The target is an HMA domain-containing protein from Actinomycetota.

Target sequence: MSSDTIDLTVTGMTCTGCSGKVRSALESTPGVAQADVSHETGLARVTPDGTVPAEDLDFALDEAVEGAGYRVAAS

Starting minibinder sequence: SARRERVRRMVRFLVIRAIARLVAAGRLSEEVTREDLERILRRAREAARRMLSPEDREIFEEEEREMRENFDEYREEIRAVARRARARLARAA

Structure prediction before any mutation:
């Protein structure tokens, strides 16, 4: 259980199929307990499982989104 | 197999982490040579020893061989990851 989440803004998601691909990629990343992804807002909210330092996880999550064919917006 | 796929995801994670750390240390060339691949794999292997069972390490070794045998293909992917890692460092400076 963790109260902390990592938020990403993902561009290019137009439907539930797209958000499903992004959710799957994020949840397949080591150190992730779950991911909630909305194509309507572009928000991906990732709950870490505590096994991976935040700095390593941030980059790995960006790479997971890129690998799924989408982009993470710079904020 | 589900086990094999889980190990492949862990390998990808460890390789990406190794790339980012080598970039931060200034120890990965922009071209990405075969020597750079070996540096990446060595770091990933060291981490894998702590995170993977002996049986799962066999799958890791298969992935290492595949990357060496298909270096030109993986080199382009590594270069893309490294460019993004460098951009991330530049923004933090």
């Amino acid at each position: 259980m963790s109260s902390d989440t990592i938020d990403l803004t993902v561009t290019g998601m137009t439907c539930t199929g797209c958000s499903g691909k992004v959710r799957s990629a994020l949840e397949s990343t080591p150190g992730v307990a779950q991911a909630d992804v909305s194509h309507e807002t572009g928000l991906a909210r990732v709950t870490p499982d505590g096994t991976v330092p935040a700095e390593d996880l941030d980059f790995a999550l960006d790479e997971a989104v890129e690998g799924a064919g989408y982009r993470v917006a710079a904020s | 197999s589900a086990r094999r796929e889980r190990v492949r995801r862990m390998v990808r994670f460890l390789v990406i982490r190794a790339i980012a750390r080598l970039v931060a240390a200034g120890r990965l060339s922009e071209e990405v040579t075969r020597e750079d691949l070996e540096r990446i794999l060595r770091r990933a292997r060291e981490a894998a020893r702590r995170m993977l069972s002996p049986e799962d390490r066999e799958i890791f070794e298969e992935e290492e061989r595949e990357m060496r045998e298909n270096f030109d293909e993986y080199r382009e992917e590594i270069r893309a990851v490294a460019r993004r890692a460098r951009a991330r460092l530049a923004r933090a400076a």

All structures and outcomes described here come from computation, and none from a measurement of binding.

## Round 1: R88I

The first substitution was R88I, in helix 4 of the binder, where the arginine lay against the target's D58 and F59 and formed a salt bridge with D62. The predicted outcome, relative to the starting design, was a large loss. The variant could not be placed on the target with confidence. Isoleucine has neither the reach nor the charge to pair with D62, which probably explains the cost.

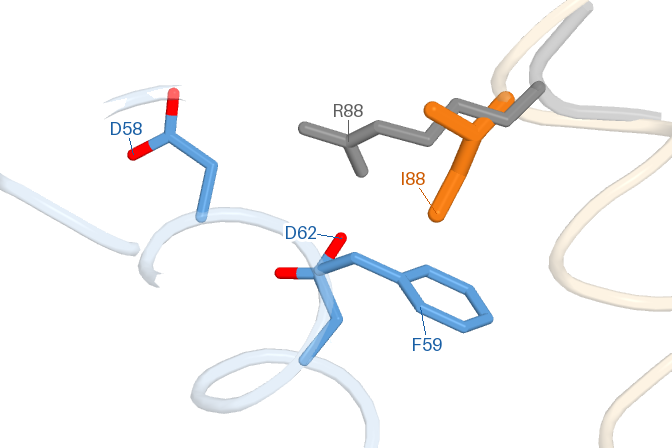
R88I overlaid on the earlier pose near target D58, F59 and D62, with the old side chain gray, the new one orange and target residues blue. These views use one predicted model apiece and draw its polar contacts as dashes; a bond that most other predictions lack is treated as absent in the text.

## Round 2: I16L

I16L changed a helix 1 residue that rested on the target's F59 and E63. It hardly moved predicted binding, and the starting design remained the current lead. The leucine kept E63 but no longer packed against F59, suggesting that this position has some latitude in the shape of its aliphatic side chain.

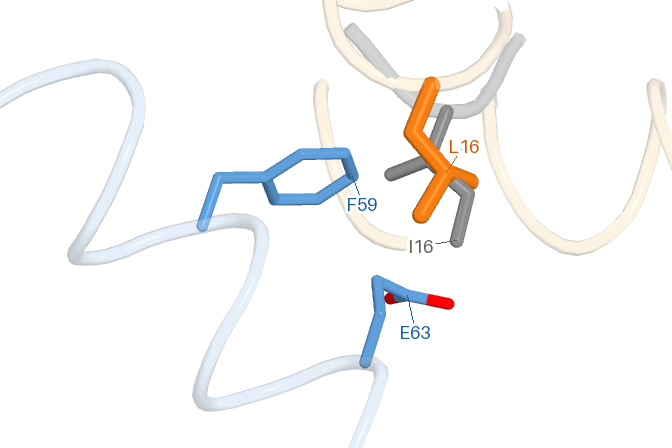
I16L beside target F59 and E63.

## Round 3: A85L

A85L replaced an alanine in helix 4 that sat against the target's F59. Afterward, the binder was expected to hold the target more loosely than the current lead did, so alanine stayed. No reliable binding mode emerged. An alanine that already touches an aromatic ring leaves little spare room, and leucine may have been too large for the gap.

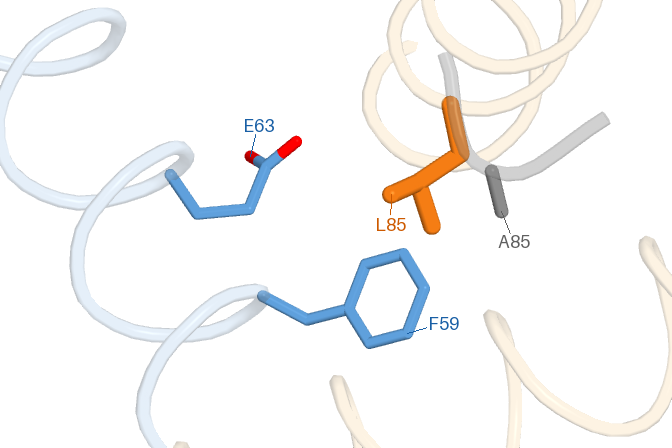
A85L beside target F59 and E63.

## Round 4: R9N

R9N shortened a helix 1 side chain that had leaned on the target's S28. Predicted affinity improved, and this variant became the current lead. The asparagine only grazed the target's S28 and P30, while the binder's R12 picked up a hydrogen bond to the backbone of target E63. The helix may have settled a little differently, but the asparagine's own contacts do not explain the gain.

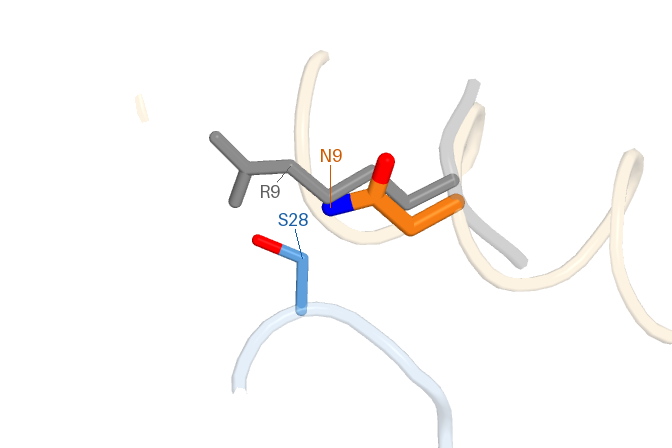
R9N beside target S28.

## Round 5: R12S

R12S removed the helix 1 arginine that had just acquired that hydrogen bond to the target's E63 backbone. Against the current lead, the computed result was a wash, and R12 was retained. Serine made no consistent contact with the target. The hydrogen bond therefore seemed dispensable, which makes it a poor explanation for the previous round.

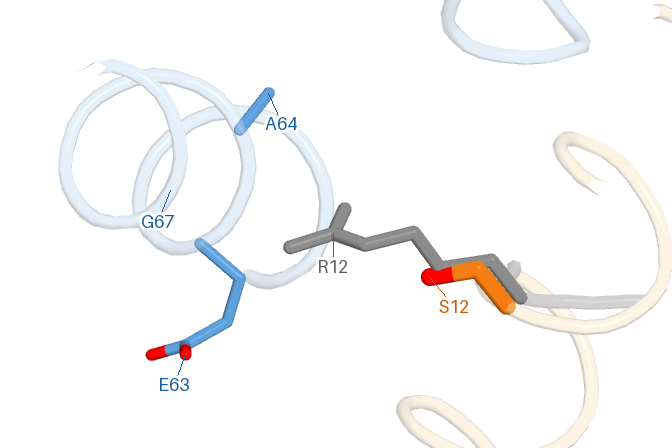
R12S near target E63, A64 and G67.

## Round 6: R84K

R84K exchanged one basic residue for another in helix 4, where the arginine packed against the target's E63 and E66 and formed a salt bridge with E63. It severely impaired predicted binding and was dropped. The model found no dependable arrangement for the complex. Charge alone was apparently insufficient: arginine reaches farther than lysine, and its flat guanidinium group can engage both oxygens of a carboxylate.

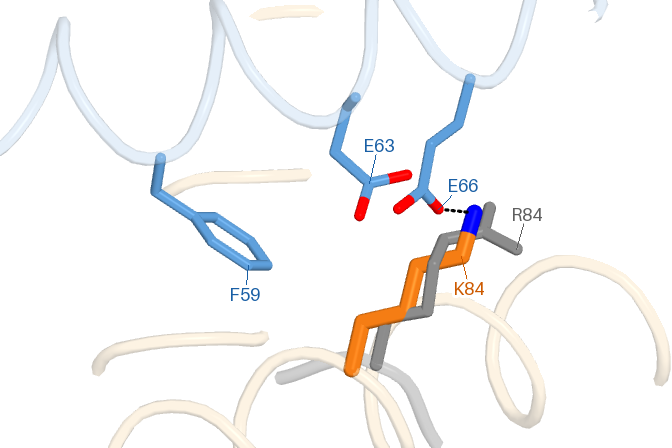
R84K beside target F59, E63 and E66.

## Round 7: V81E

V81E put a carboxylate in helix 4 where valine had nestled against the target's F59 and E63. The modelled binder held on far more loosely than the current lead, and valine was kept. The variant's position on the target was uncertain. Glutamate probably both spoiled the nonpolar contact with F59 and brought a negative charge up against E63.

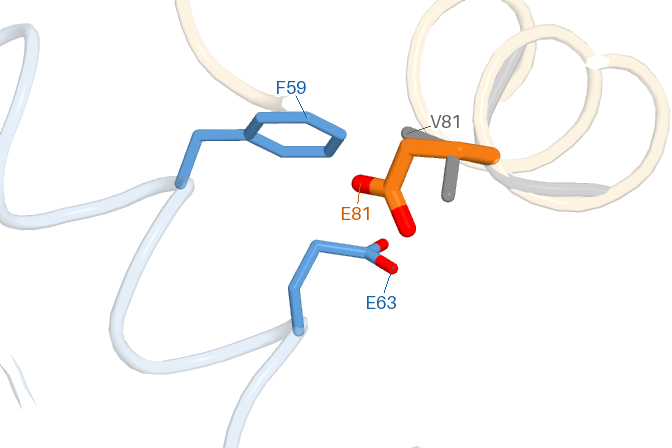
V81E overlaid on the earlier pose, with target F59 and E63.

## Round 8: R84A

R84A cut back to a methyl group the binder arginine that paired with target E63 and touched E66. Predicted affinity fell sharply, leaving the current lead unchanged. Again there was no trustworthy complex to inspect. With lysine and alanine both faring so poorly, the site appeared to need arginine's particular combination of length, charge and hydrogen-bonding geometry.

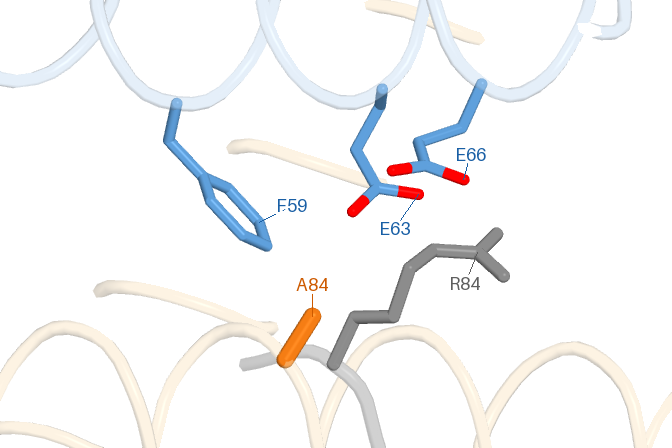
R84A beside target F59, E63 and E66.

## Round 9: F13R

F13R replaced the helix 1 phenylalanine that lay across the target's P30, V52 and A60. The computed outcome was a heavy loss against the current lead, and the substitution was discarded. The variant had no well-defined placement. Although the target is acidic nearby, these particular residues form a nonpolar patch, where a charged group would probably give up water and get little in return.

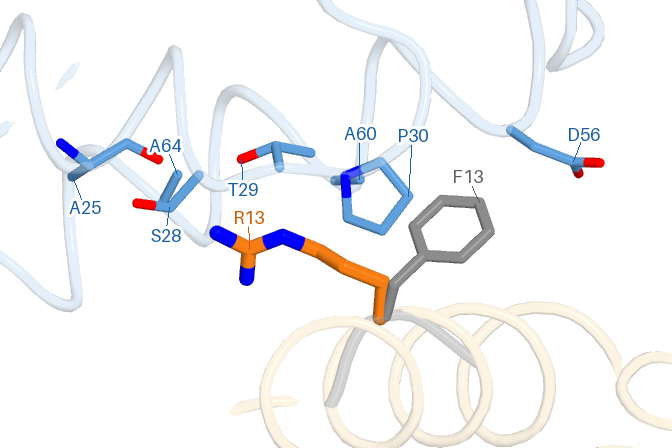
F13R overlaid on the earlier pose, among target A25, S28, T29, P30, D56, A60 and A64.

## Round 10: R21Y

R21Y took away a helix 1 arginine that formed a salt bridge with the target's D56. It impaired predicted binding, so R21 stayed. The tyrosine found no lasting contact on the target. The simplest reading is that a useful charge pair was lost and the ring supplied nothing in its place.

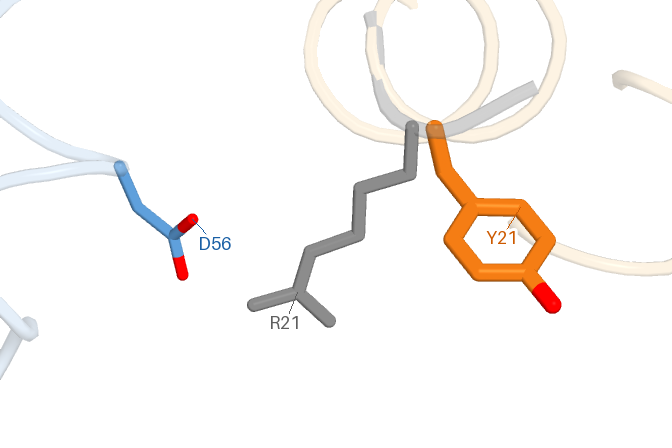
R21Y near target D56.

## Round 11: A20R

A20R lengthened a helix 1 residue whose methyl group touched the target's F59. The binder was now predicted to hold on more tightly, and the design carrying R9N+A20R became the current lead. The arginine kept F59, extended along the target's E55 and formed a salt bridge with D56. It probably suited the site because its aliphatic stem could cover the ring while its charged tip reached the acidic surface beyond.

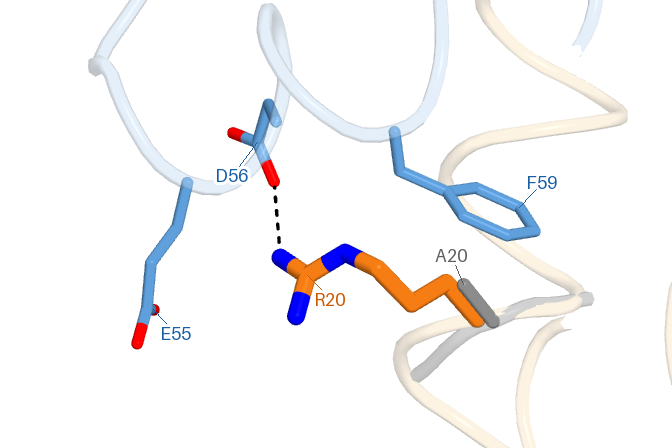
A20R beside target E55, D56 and F59.

## Round 12: R17Y

R17Y altered a helix 1 arginine that, in the current lead, packed against the target's D56. Computed affinity was much weaker, and the substitution was not kept.

The tyrosine hydrogen-bonded to the target's P30 backbone and touched V52, D56 and A60. The binder's N9 gained a hydrogen bond to the target's S28 backbone, and binder F13 left V52 while picking up T29 and A64. Binder R84 lost its packing and a salt bridge with target E66. The ring seems to have intruded on the patch used by F13, and the new contacts evidently did not compensate.

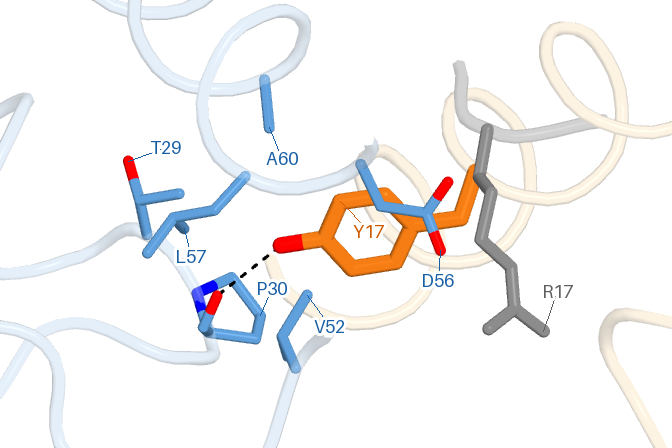
R17Y among target T29, P30, V52, D56, L57 and A60.

## Round 13: R17M

R17M put a flexible, nonpolar side chain in place of the same binder arginine, next to target D56. The predicted result was a large loss, and the current lead stood. Methionine touched the target's D56, F59 and A60, so a shortage of packing was not the obvious problem. It may have shielded the aspartate from water without offering a polar partner.

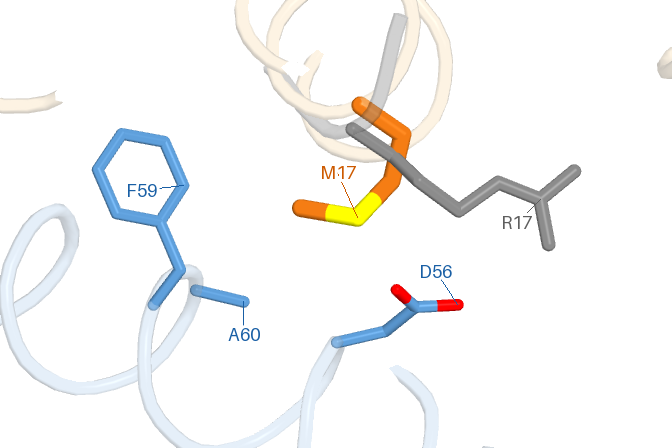
R17M beside target D56, F59 and A60.

## Round 14: R17N

R17N replaced that arginine, still resting on target D56, with a short amide. It improved predicted binding and joined R9N+A20R in the current lead. The asparagine packed against the target's D56 and hydrogen-bonded to its backbone, while binder F13 gained contact with D56 and binder I16 with target A60. A compact polar residue probably let the helix sit more snugly than arginine, tyrosine or methionine had, with R20 and R21 available to balance the aspartate's charge.

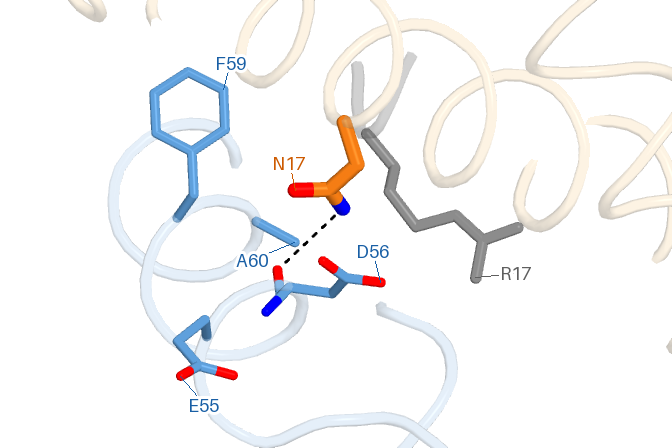
R17N beside target E55, D56, F59 and A60.

## Round 15: N9R

N9R restored the original arginine in helix 1, where asparagine only brushed the target's S28 and P30. The modelled binder held on about as tightly as the current lead, and N9 was retained. The arginine packed against target S28 and hydrogen-bonded to its backbone. Asparagine's earlier advantage thus seemed to depend on the rest of the interface, and was no longer evident with R20 and N17 present.

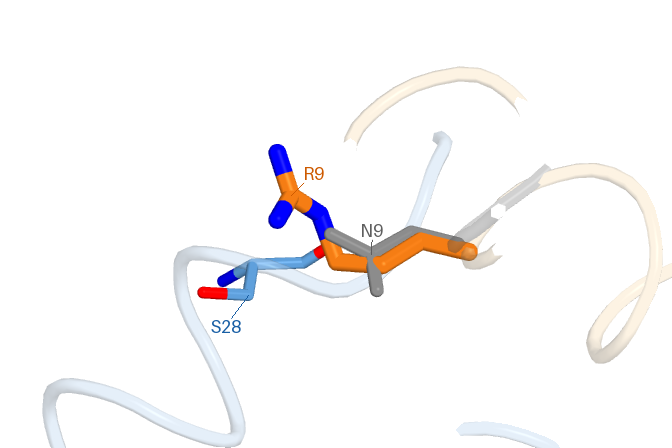
N9R beside target S28.

## Round 16: R20P

R20P replaced the helix 1 arginine that covered the target's E55 and F59 and paired with D56. Predicted affinity dropped steeply, so R20 stayed. Proline touched only target F59, while binder I16 lost target A60 and binder F13 gained T29. Besides removing the salt bridge, proline probably distorted the helix, since it lacks the backbone amide hydrogen that both alanine and arginine provide.

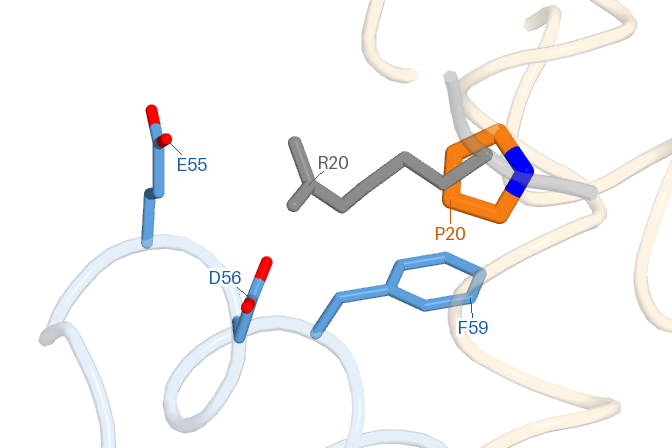
R20P beside target E55, D56 and F59.

## Round 17: F13I

F13I substituted a branched aliphatic residue for the binder ring that now contacted the target's P30, V52, D56 and A60. The computed outcome was a major loss against the current lead, and phenylalanine was kept. The model could not settle on a convincing complex. Being hydrophobic was evidently not enough, and isoleucine, which branches right next to the backbone, may have fitted the patch poorly.

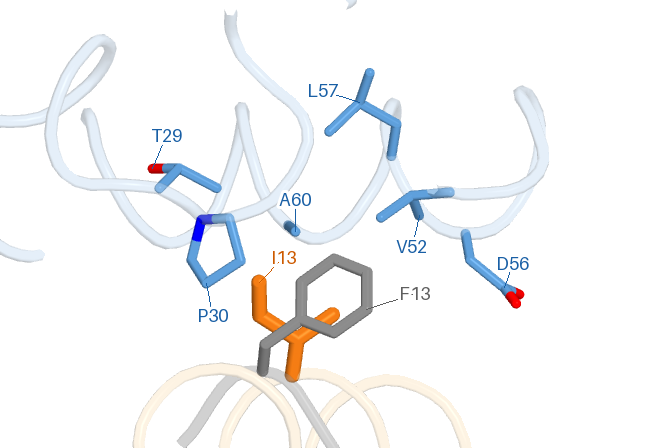
F13I among target T29, P30, V52, D56, L57 and A60.

## Round 18: F13L

F13L placed leucine at the same helix 1 position, where phenylalanine touched target P30, V52, D56 and A60. Predicted binding was essentially unchanged, and the substitution was not carried forward. Leucine kept the target's P30, V52 and A60 but not D56, while binder N9 packed against target P30 and binder R91 against target A74. Like phenylalanine, leucine branches one carbon farther out than isoleucine, so shape probably mattered more here than aromaticity.

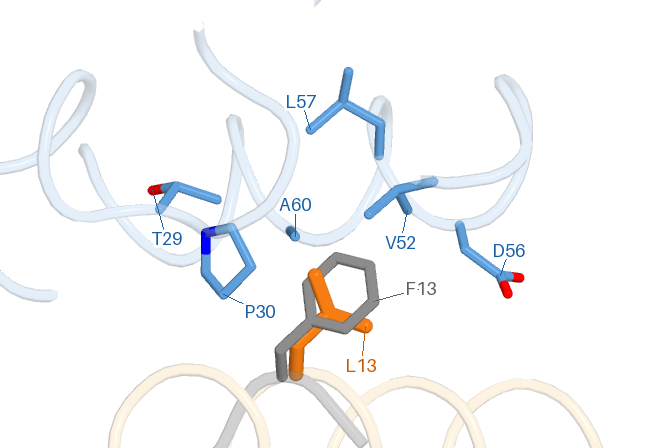
F13L among target T29, P30, V52, D56, L57 and A60.

## What this target wants from a binder

The best design overall carried R9N+R17N+A20R. It was predicted to bind far better than the starting design, and its interface was modelled with confidence.

Final sequence: SARRERVRNMVRFLVINAIRRLVAAGRLSEEVTREDLERILRRAREAARRMLSPEDREIFEEEEREMRENFDEYREEIRAVARRARARLARAA

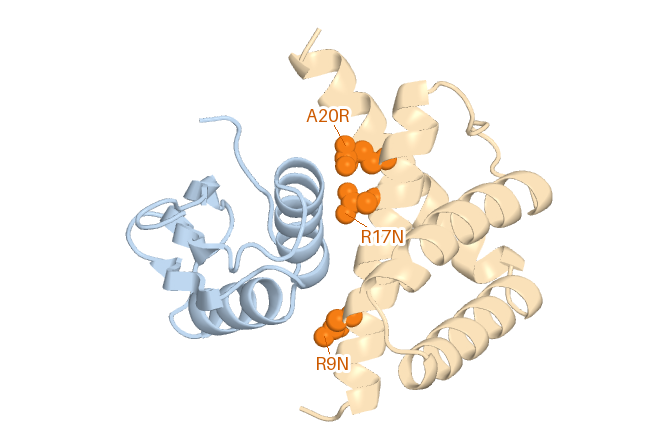
The final complex, with the target pale blue, the binder pale orange and the side chains that differ from the start shown as orange spheres.

The predictions favor a binder that covers the target's nonpolar patches and meets the surrounding acidic residues with arginines. On helix 1, position 13 needs a suitably shaped hydrophobe, phenylalanine or leucine, over the target's P30, V52 and A60. The target's F59 is enclosed by binder residues from helices 1 and 4, with isoleucine at 16 (leucine was tolerated), valine at 81 and a small alanine at 85.

Around that core, the favored design has R20 and R21 paired with target D56, R84 with target E63, and R88 with target D62. Binder position 17 did best with a short polar asparagine that could bond to the target's D56 backbone. Positions 9 and 12 were more forgiving.

The predictions argue against charge on the nonpolar contacts, as with arginine at 13 or glutamate at 81, and against isoleucine at 13, leucine at 85, tyrosine or methionine at 17, and proline at 20. They also disfavor giving up the arginines that form salt bridges, even for lysine in the case of R84.